# Nanobody design against a Castellaniella antitoxin domain

This site asks a binder to cover greasy side chains that lie right beside charged ones, on a surface made of helices and an N-terminal loop. Burying the first kind is usually favorable, while burying the second without a polar partner is costly. The target is an antitoxin Xre/MbcA/ParS toxin-binding domain-containing protein from Castellaniella, possibly just one domain of it, and the binder is a 117-residue nanobody (VHH). All structures and binding outcomes here are computed predictions, not measurements.

Target sequence: MNEYMALESVDIIDVVRMGVPALAIDDLARGMGVPSARLITWMGWPVAAIERKIRARSALSKAAGGQVFLLIQLISQIQQMVNESGNPDGFDAAAWLGNWLTELNPALGCVSPGEYMDTAAGFSLLSDTLARMQSGAYV

Starting nanobody: EVQLVESGGGLVQTGGSLRLSCTASGSYSFFFKMGWYRQVPGTQYELVAGIRGSGNTKYEDSVKGRFTISRDNAKNTLYLQMNSLKPEDTGMYYCAGKPLLGREDSWGQGTQVTVSS

The two are predicted to dock like this:
């Protein structure tokens, strides 16, 4: 195992403080299989403003960067769930999440889960919802 | 997906210098941190130098003062300036990065550095 490349809390802090590149939004959206504008809207950000930052290759605000990290953590949670209790071969956690966020979810009052990504409390709700799916709440 | 491509390796005499380059390409271009690793045949990979998103650097003790890692975000390129090379520096050098999105670290195919006595 490469000890230096293991992700540590200080690595996350460094990136958030120095600024998550707005280009990360395009990369995340592509990996998730959703349009960038959809992801930006879900995060509660002004689409035109973020698109300008992407074109200018500038950084997101610290608050927006923190939201990007919450999304990355959600993807990591899904990957861990599959590693522990599923067949991880060929599984794409980012693509799976993109589809899951789009479809209406009865457990969330029949709204698309992506609509909860505009707040930290919303990300917590999504994380709890995913955890209940793993813990034997058959879905 | 991200590809890392190294260049700049070669044969150089003791005391010489080389500058290694690593360019990231593809649909994913940002890393939490990056580094240069080397492998002498028959040995484990070892970190030569690392750089975090903040710009903070780390060096293996044997290269401190001789090697400098740097990153050019505009060109999406990582560099290793190697000065005062010694035969002990001979090995295959790899660029690696911890991507913002993805399960596994990204690794290049490597570039050979050979330092003759």

Numbering is sequential along each chain and follows no antibody scheme. Every substitution is in the binder. Each trial is built on and compared with the current lead, initially the starting nanobody.

Trial 1. F30Q replaces a CDR1 ring that rests on target V15 and P21. Its predicted effect is to weaken binding, and it is dropped. The variant has no reliable pose, so its contacts are unknown, but a polar amide is probably a poor cover for these nonpolar residues.

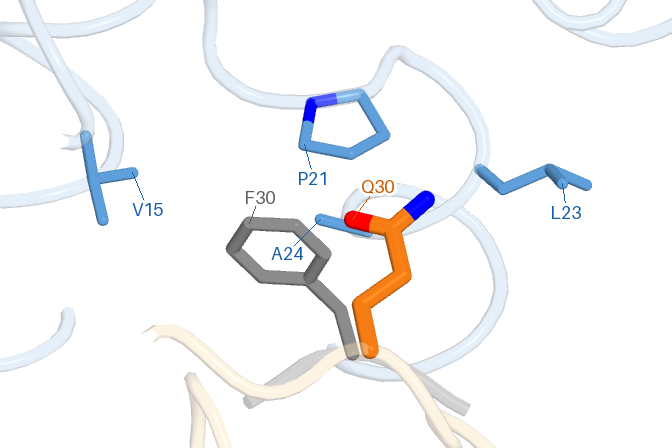
F30Q near target V15, P21, L23 and A24, with the variant laid onto the earlier pose (old side chain gray, new one orange, target residues blue). The close-ups each come from a single predicted structure, whose polar contacts are dashed; a bond that most other predictions lack is treated as absent in the text.

Trial 2. G35W puts the largest side chain on a CDR1 glycine that only grazes target M5. The variant is predicted to be a weaker binder than the current lead and is set aside. It cannot be placed on the target with confidence. There may simply be no room for an indole here.

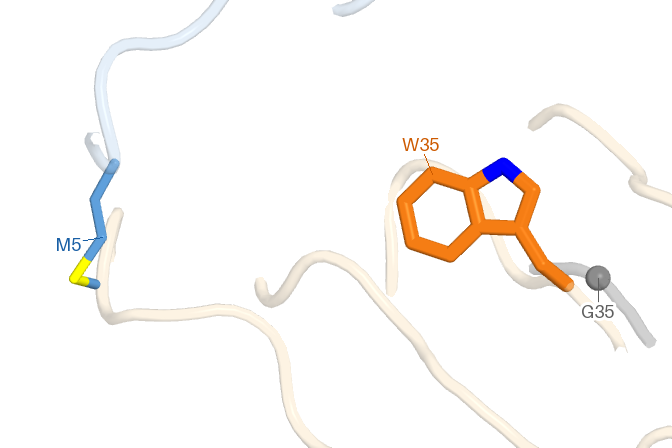
G35W beside target M5.

Trial 3. F32P removes a CDR1 ring lying against target L7, D11, I12 and V15. Benchmarked against the current lead, it ranks about equally for predicted binding, so the lead stands. Proline still touches L7 and V15, and binder K33 picks up L7, although binder S54 loses its hydrogen bond to target D14. A compact nonpolar residue appears sufficient.

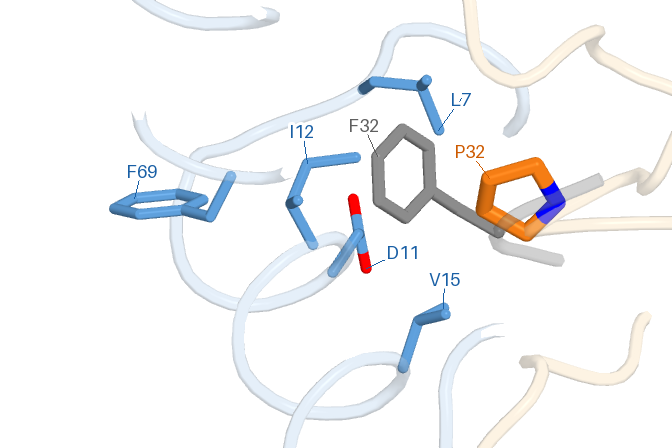
F32P among target L7, D11, I12, V15 and F69.

Trial 4. S27T/L101I changes a CDR1 serine that brushes target D27 and R30, and a CDR3 leucine packed against target L28 and I75. The pair improves predicted binding and becomes the current lead. T27 leans on target R30, I101 lies against target I75 and S76, and binder F32 gains target I72. The branched side chains may fit more snugly, but neither substitution is tested alone.

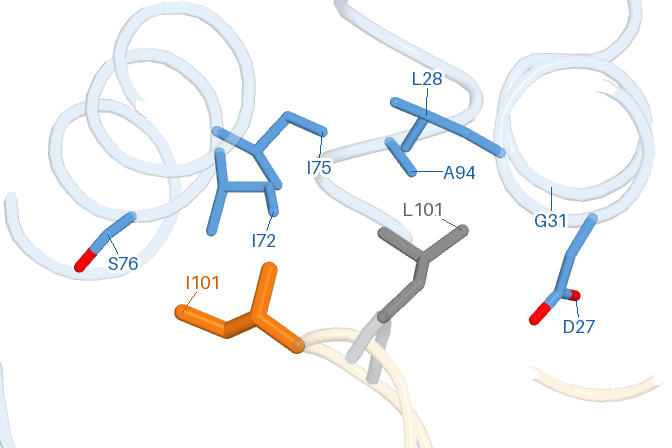
L101I with target D27, L28, G31, I72, I75, S76 and A94.

Trial 5. S29R/G50S/I51V/G53D alters CDR1 and CDR2. S29 only skims target D27, G50 skims target Y4, and G53 skims target D14, V15 and M18, while the I51 backbone hydrogen-bonds to Y4. Together the substitutions weaken predicted binding and are discarded. The pose shifts. R29 forms a salt bridge with target D26 but sits near target R30 and R57. S50 and V51 hold no steady contact, D53 makes only glancing ones, and binder K33 lets go of Y4. Charge repulsion and the looser grip on the N-terminal loop could both contribute.

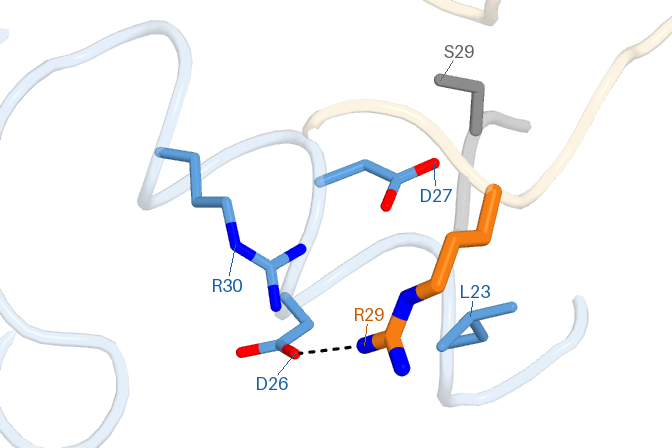
S29R with target L23, D26, D27 and R30.

Trial 6. L100A/D105L changes two CDR3 residues, a leucine against target D27 and L28 and an aspartate at the edge of target M5. The variant is a weaker predicted binder, and the current lead stays. A100 touches target I72 and L105 reaches target N2 and M5, but binder K98 loses M5 and binder F32 loses target D11. Reduced coverage at position 100 is one possible cause, though the two effects cannot be separated.

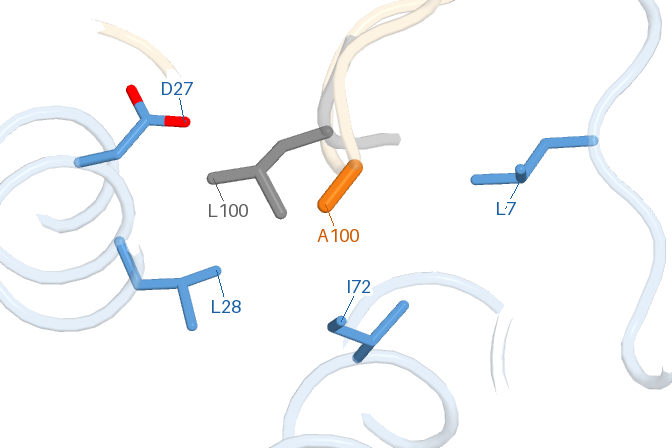
L100A with target L7, D27, L28 and I72.

Trial 7. G53Y adds a ring to CDR2, where glycine scarcely meets target D14, V15 and M18. It ranks higher for predicted binding and becomes the current lead. Y53 spreads over target V15, M18 and P21. Binder R52 also gains a hydrogen bond to the target V10 backbone, and binder I101 reaches target I72. The ring probably helps by burying a hydrophobic patch that glycine leaves open.

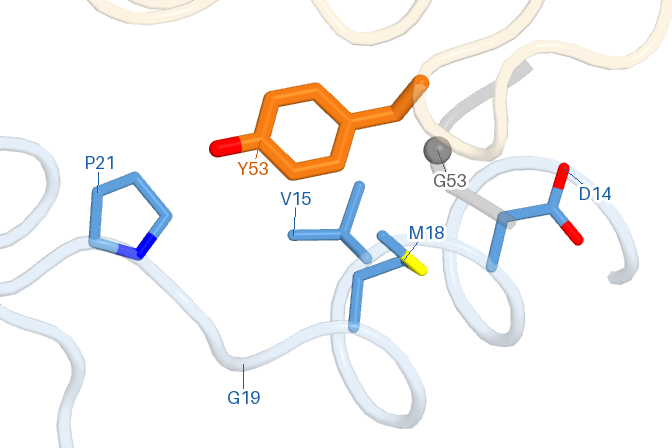
G53Y with target D14, V15, M18, G19 and P21.

Trial 8. F30I swaps out a residue that now covers target V15, P21 and A24 and hydrogen-bonds through its backbone to target D27. It reduces predicted binding and is not kept. I30 touches target P21, L23 and A24, but the V15 contact and the hydrogen bond are gone. Taken with F30Q, this suggests that the position needs the reach and flat face of a ring as well as hydrophobicity.

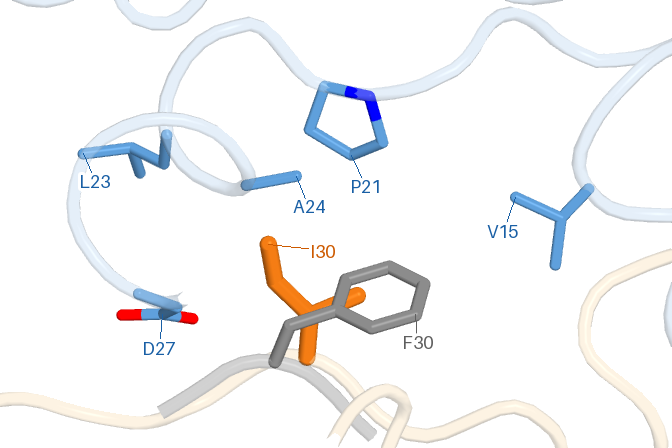
F30I with target V15, P21, L23, A24 and D27.

Trial 9. F32P is tried on the current lead, where F32 again contacts target L7, D11, I12 and V15. It leaves predicted binding about as it is and is not adopted here. Proline retains L7 and V15. The backbones of binder Y53 and S54 gain hydrogen bonds to target D14, while those from binder F30 to target D27 and binder R52 to target V10 disappear. Gains and losses seem to cancel.

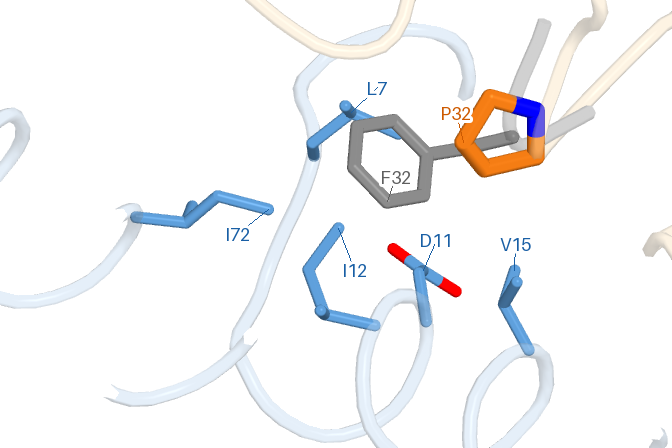
F32P with target L7, D11, I12, V15 and I72.

Trial 10. G50R/L100M replaces the CDR2 glycine that grazes target Y4 and the CDR3 leucine on target D27 and L28. The variant is predicted to bind more weakly, and the current lead is retained. R50 lies against target M5. M100 contacts target V15, which binder F30 gives up. Displacing that ring may be the cost, but either substitution could be responsible.

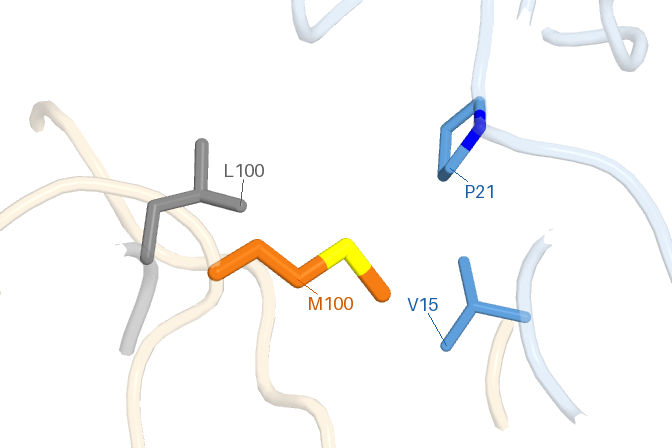
L100M near target V15 and P21, with the old binder laid onto the new pose.

Trial 11. F32K/R52K puts lysine at two positions. F32 sits on target L7, D11, I12 and V15. In CDR2, R52 forms salt bridges with target D11 and D14, and both touches target V10 and hydrogen-bonds to its backbone. The variant ranks far lower for predicted binding and is dropped. K32 touches only D11, and K52 keeps only the D11 salt bridge. Unlike proline, K32 abandons L7 and V15, and lysine has fewer hydrogen-bond donors than arginine, so both substitutions plausibly hurt.

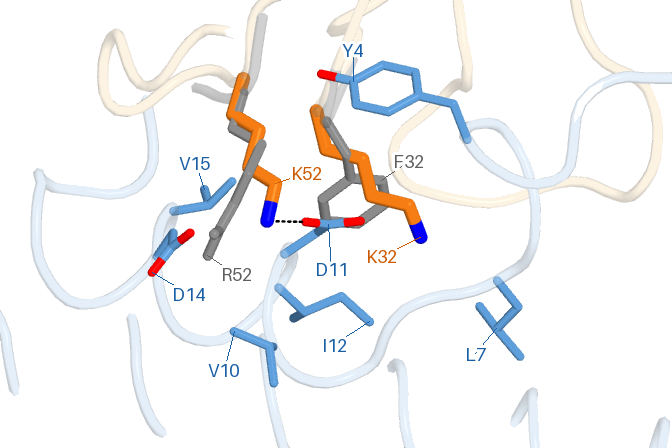
F32K/R52K with target Y4, L7, V10, D11, I12, D14 and V15.

Trial 12. I51V/Y53N changes the CDR2 residue whose backbone bonds to target Y4, along with the ring on target V15, M18 and P21. Predicted binding falls sharply, and the current lead stands. V51 preserves the backbone bond, whereas N53 touches only V15, and binder R52 loses target V10. Uncovering M18 and P21 is the likelier cause, although I51V is not isolated.

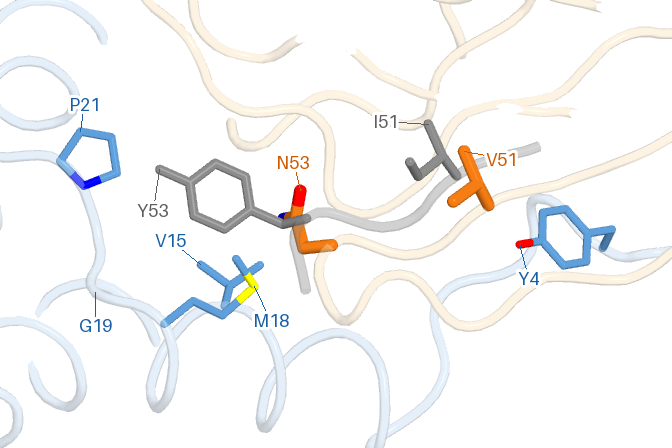
Y53N/I51V with target Y4, V15, M18, G19 and P21.

Trial 13. Y28R/G35K adds two positive charges to CDR1. Y28 rests on target L23 and makes a backbone hydrogen bond to target R30, and G35 is just within reach of target M5. The pair greatly weakens predicted binding and is discarded. R28 keeps L23 and forms a salt bridge with target D26, but K35 finds no steady partner, the pose moves, and binder F32 leaves target L7. As with G35W, bulk at position 35 may be disruptive, though R28 could share the blame.

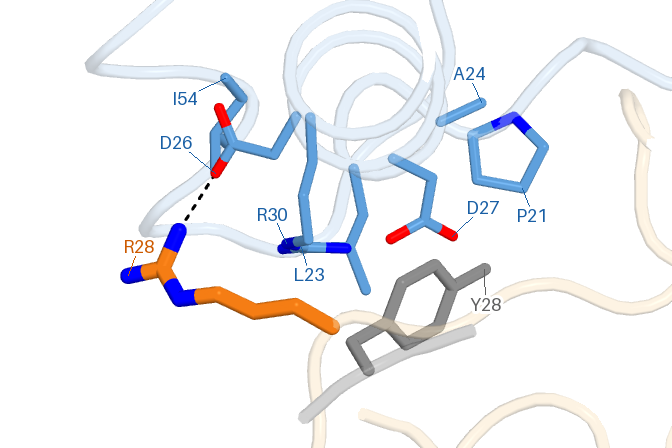
Y28R with target P21, L23, A24, D26, D27, R30 and I54.

Trial 14. Y53D exchanges the ring on target V15, M18 and P21 for a carboxylate. The variant is a much weaker predicted binder, and the current lead is unchanged. Like asparagine, aspartate contacts only V15. This single substitution supports the idea that the patch needs a broad nonpolar cover, and a negative charge near target D14 may add to the penalty.

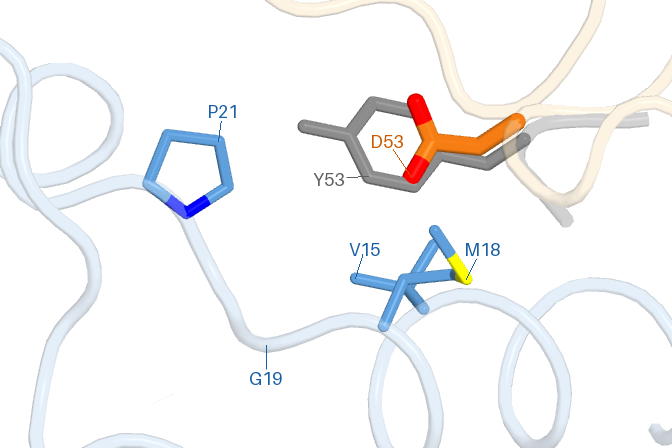
Y53D with target V15, M18, G19 and P21.

Trial 15. Y28N/F32P/N56S/K98R spans all three CDRs. Y28 contacts target L23 and R30, F32 covers target L7, D11, I12 and V15, N56 grazes target Y4, and K98 lies on target M5 and L7. The variant ranks higher for predicted binding and becomes the current lead. The N28 backbone bonds to target D27, P32 touches L7, I12 and V15, R98 rests on L7, and S56 has no lasting contact. Binder S54 gains target M18 and a backbone bond to target D14, while binder F30 loses target A24 and D27. Since F32P alone is neutral, the gain probably involves the other substitutions, but the contacts do not show which.

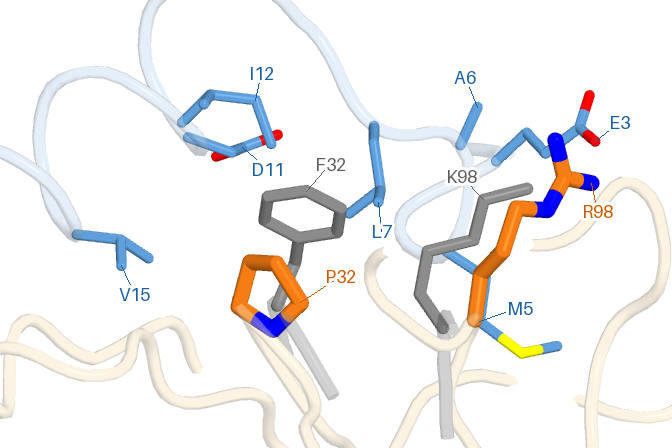
F32P/K98R with target E3, M5, A6, L7, D11, I12 and V15.

Trial 16. T27D/G50Q/R98S/L100K changes residues that touch target R30, Y4 (faintly), L7 and I72, respectively. It greatly reduces predicted binding and is not kept. Binder D27 forms a salt bridge with target R30, Q50 brushes target M5, and S98 touches M5 and L7. K100 leaves I72 for target D27, and binder K33 loses its hold on target Y4. Those losses may outweigh the new salt bridge, but no one substitution can be blamed.

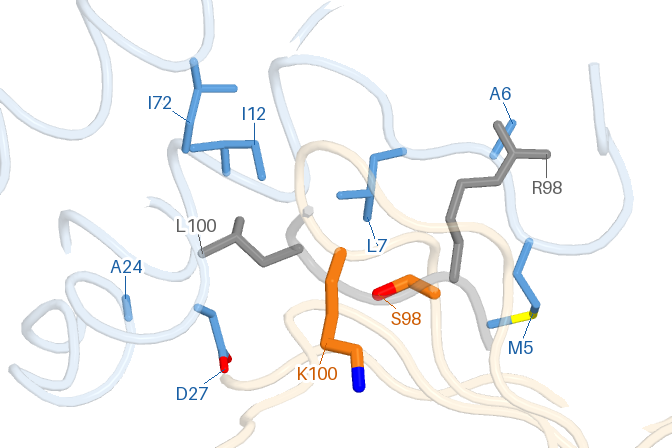
R98S/L100K with target M5, A6, L7, I12, A24, D27 and I72.

The best design overall comes from trial 15 and carries S27T/Y28N/F32P/G53Y/N56S/K98R/L101I. It is predicted to bind far better than the starting nanobody, with a confidently modelled interface.

Final nanobody: EVQLVESGGGLVQTGGSLRLSCTASGTNSFFPKMGWYRQVPGTQYELVAGIRYSGSTKYEDSVKGRFTISRDNAKNTLYLQMNSLKPEDTGMYYCAGRPLIGREDSWGQGTQVTVSS

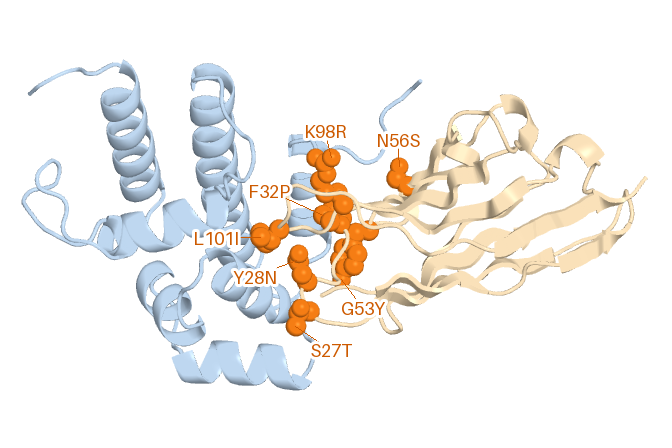
The final complex, with the target pale blue, the binder pale orange and side chains that differ from the start as orange spheres.

The predictions most clearly favor aromatic rings at binder positions 30 and 53, covering target V15 and P21, with Y53 also reaching target M18. Position 32 accepts phenylalanine or proline against target L7 and V15. In CDR3, the favored design places aliphatic L100 and I101 on target I72 and L28, though their separate contributions are untested.

The modelled polar contacts center on target D11, which pairs with binder K33 and R52, and target D14, which hydrogen-bonds to binder S54. The target's N-terminal loop is held by hydrogen bonds from binder K33 and I51, with binder Y37, L47, K58 and W107 packed around target Y4 and M5.

The predictions argue against small polar or acidic residues at binder position 53, against glutamine or isoleucine at 30, and against bulk at 35. Glycine at 50 and leucine at 100 look safest, although their replacements appear only in combinations. New salt bridges to target D26 or R30 occur only in variants with weaker predicted binding, so they are a poor reason to disturb the hydrophobic packing or the grip on the N-terminal loop.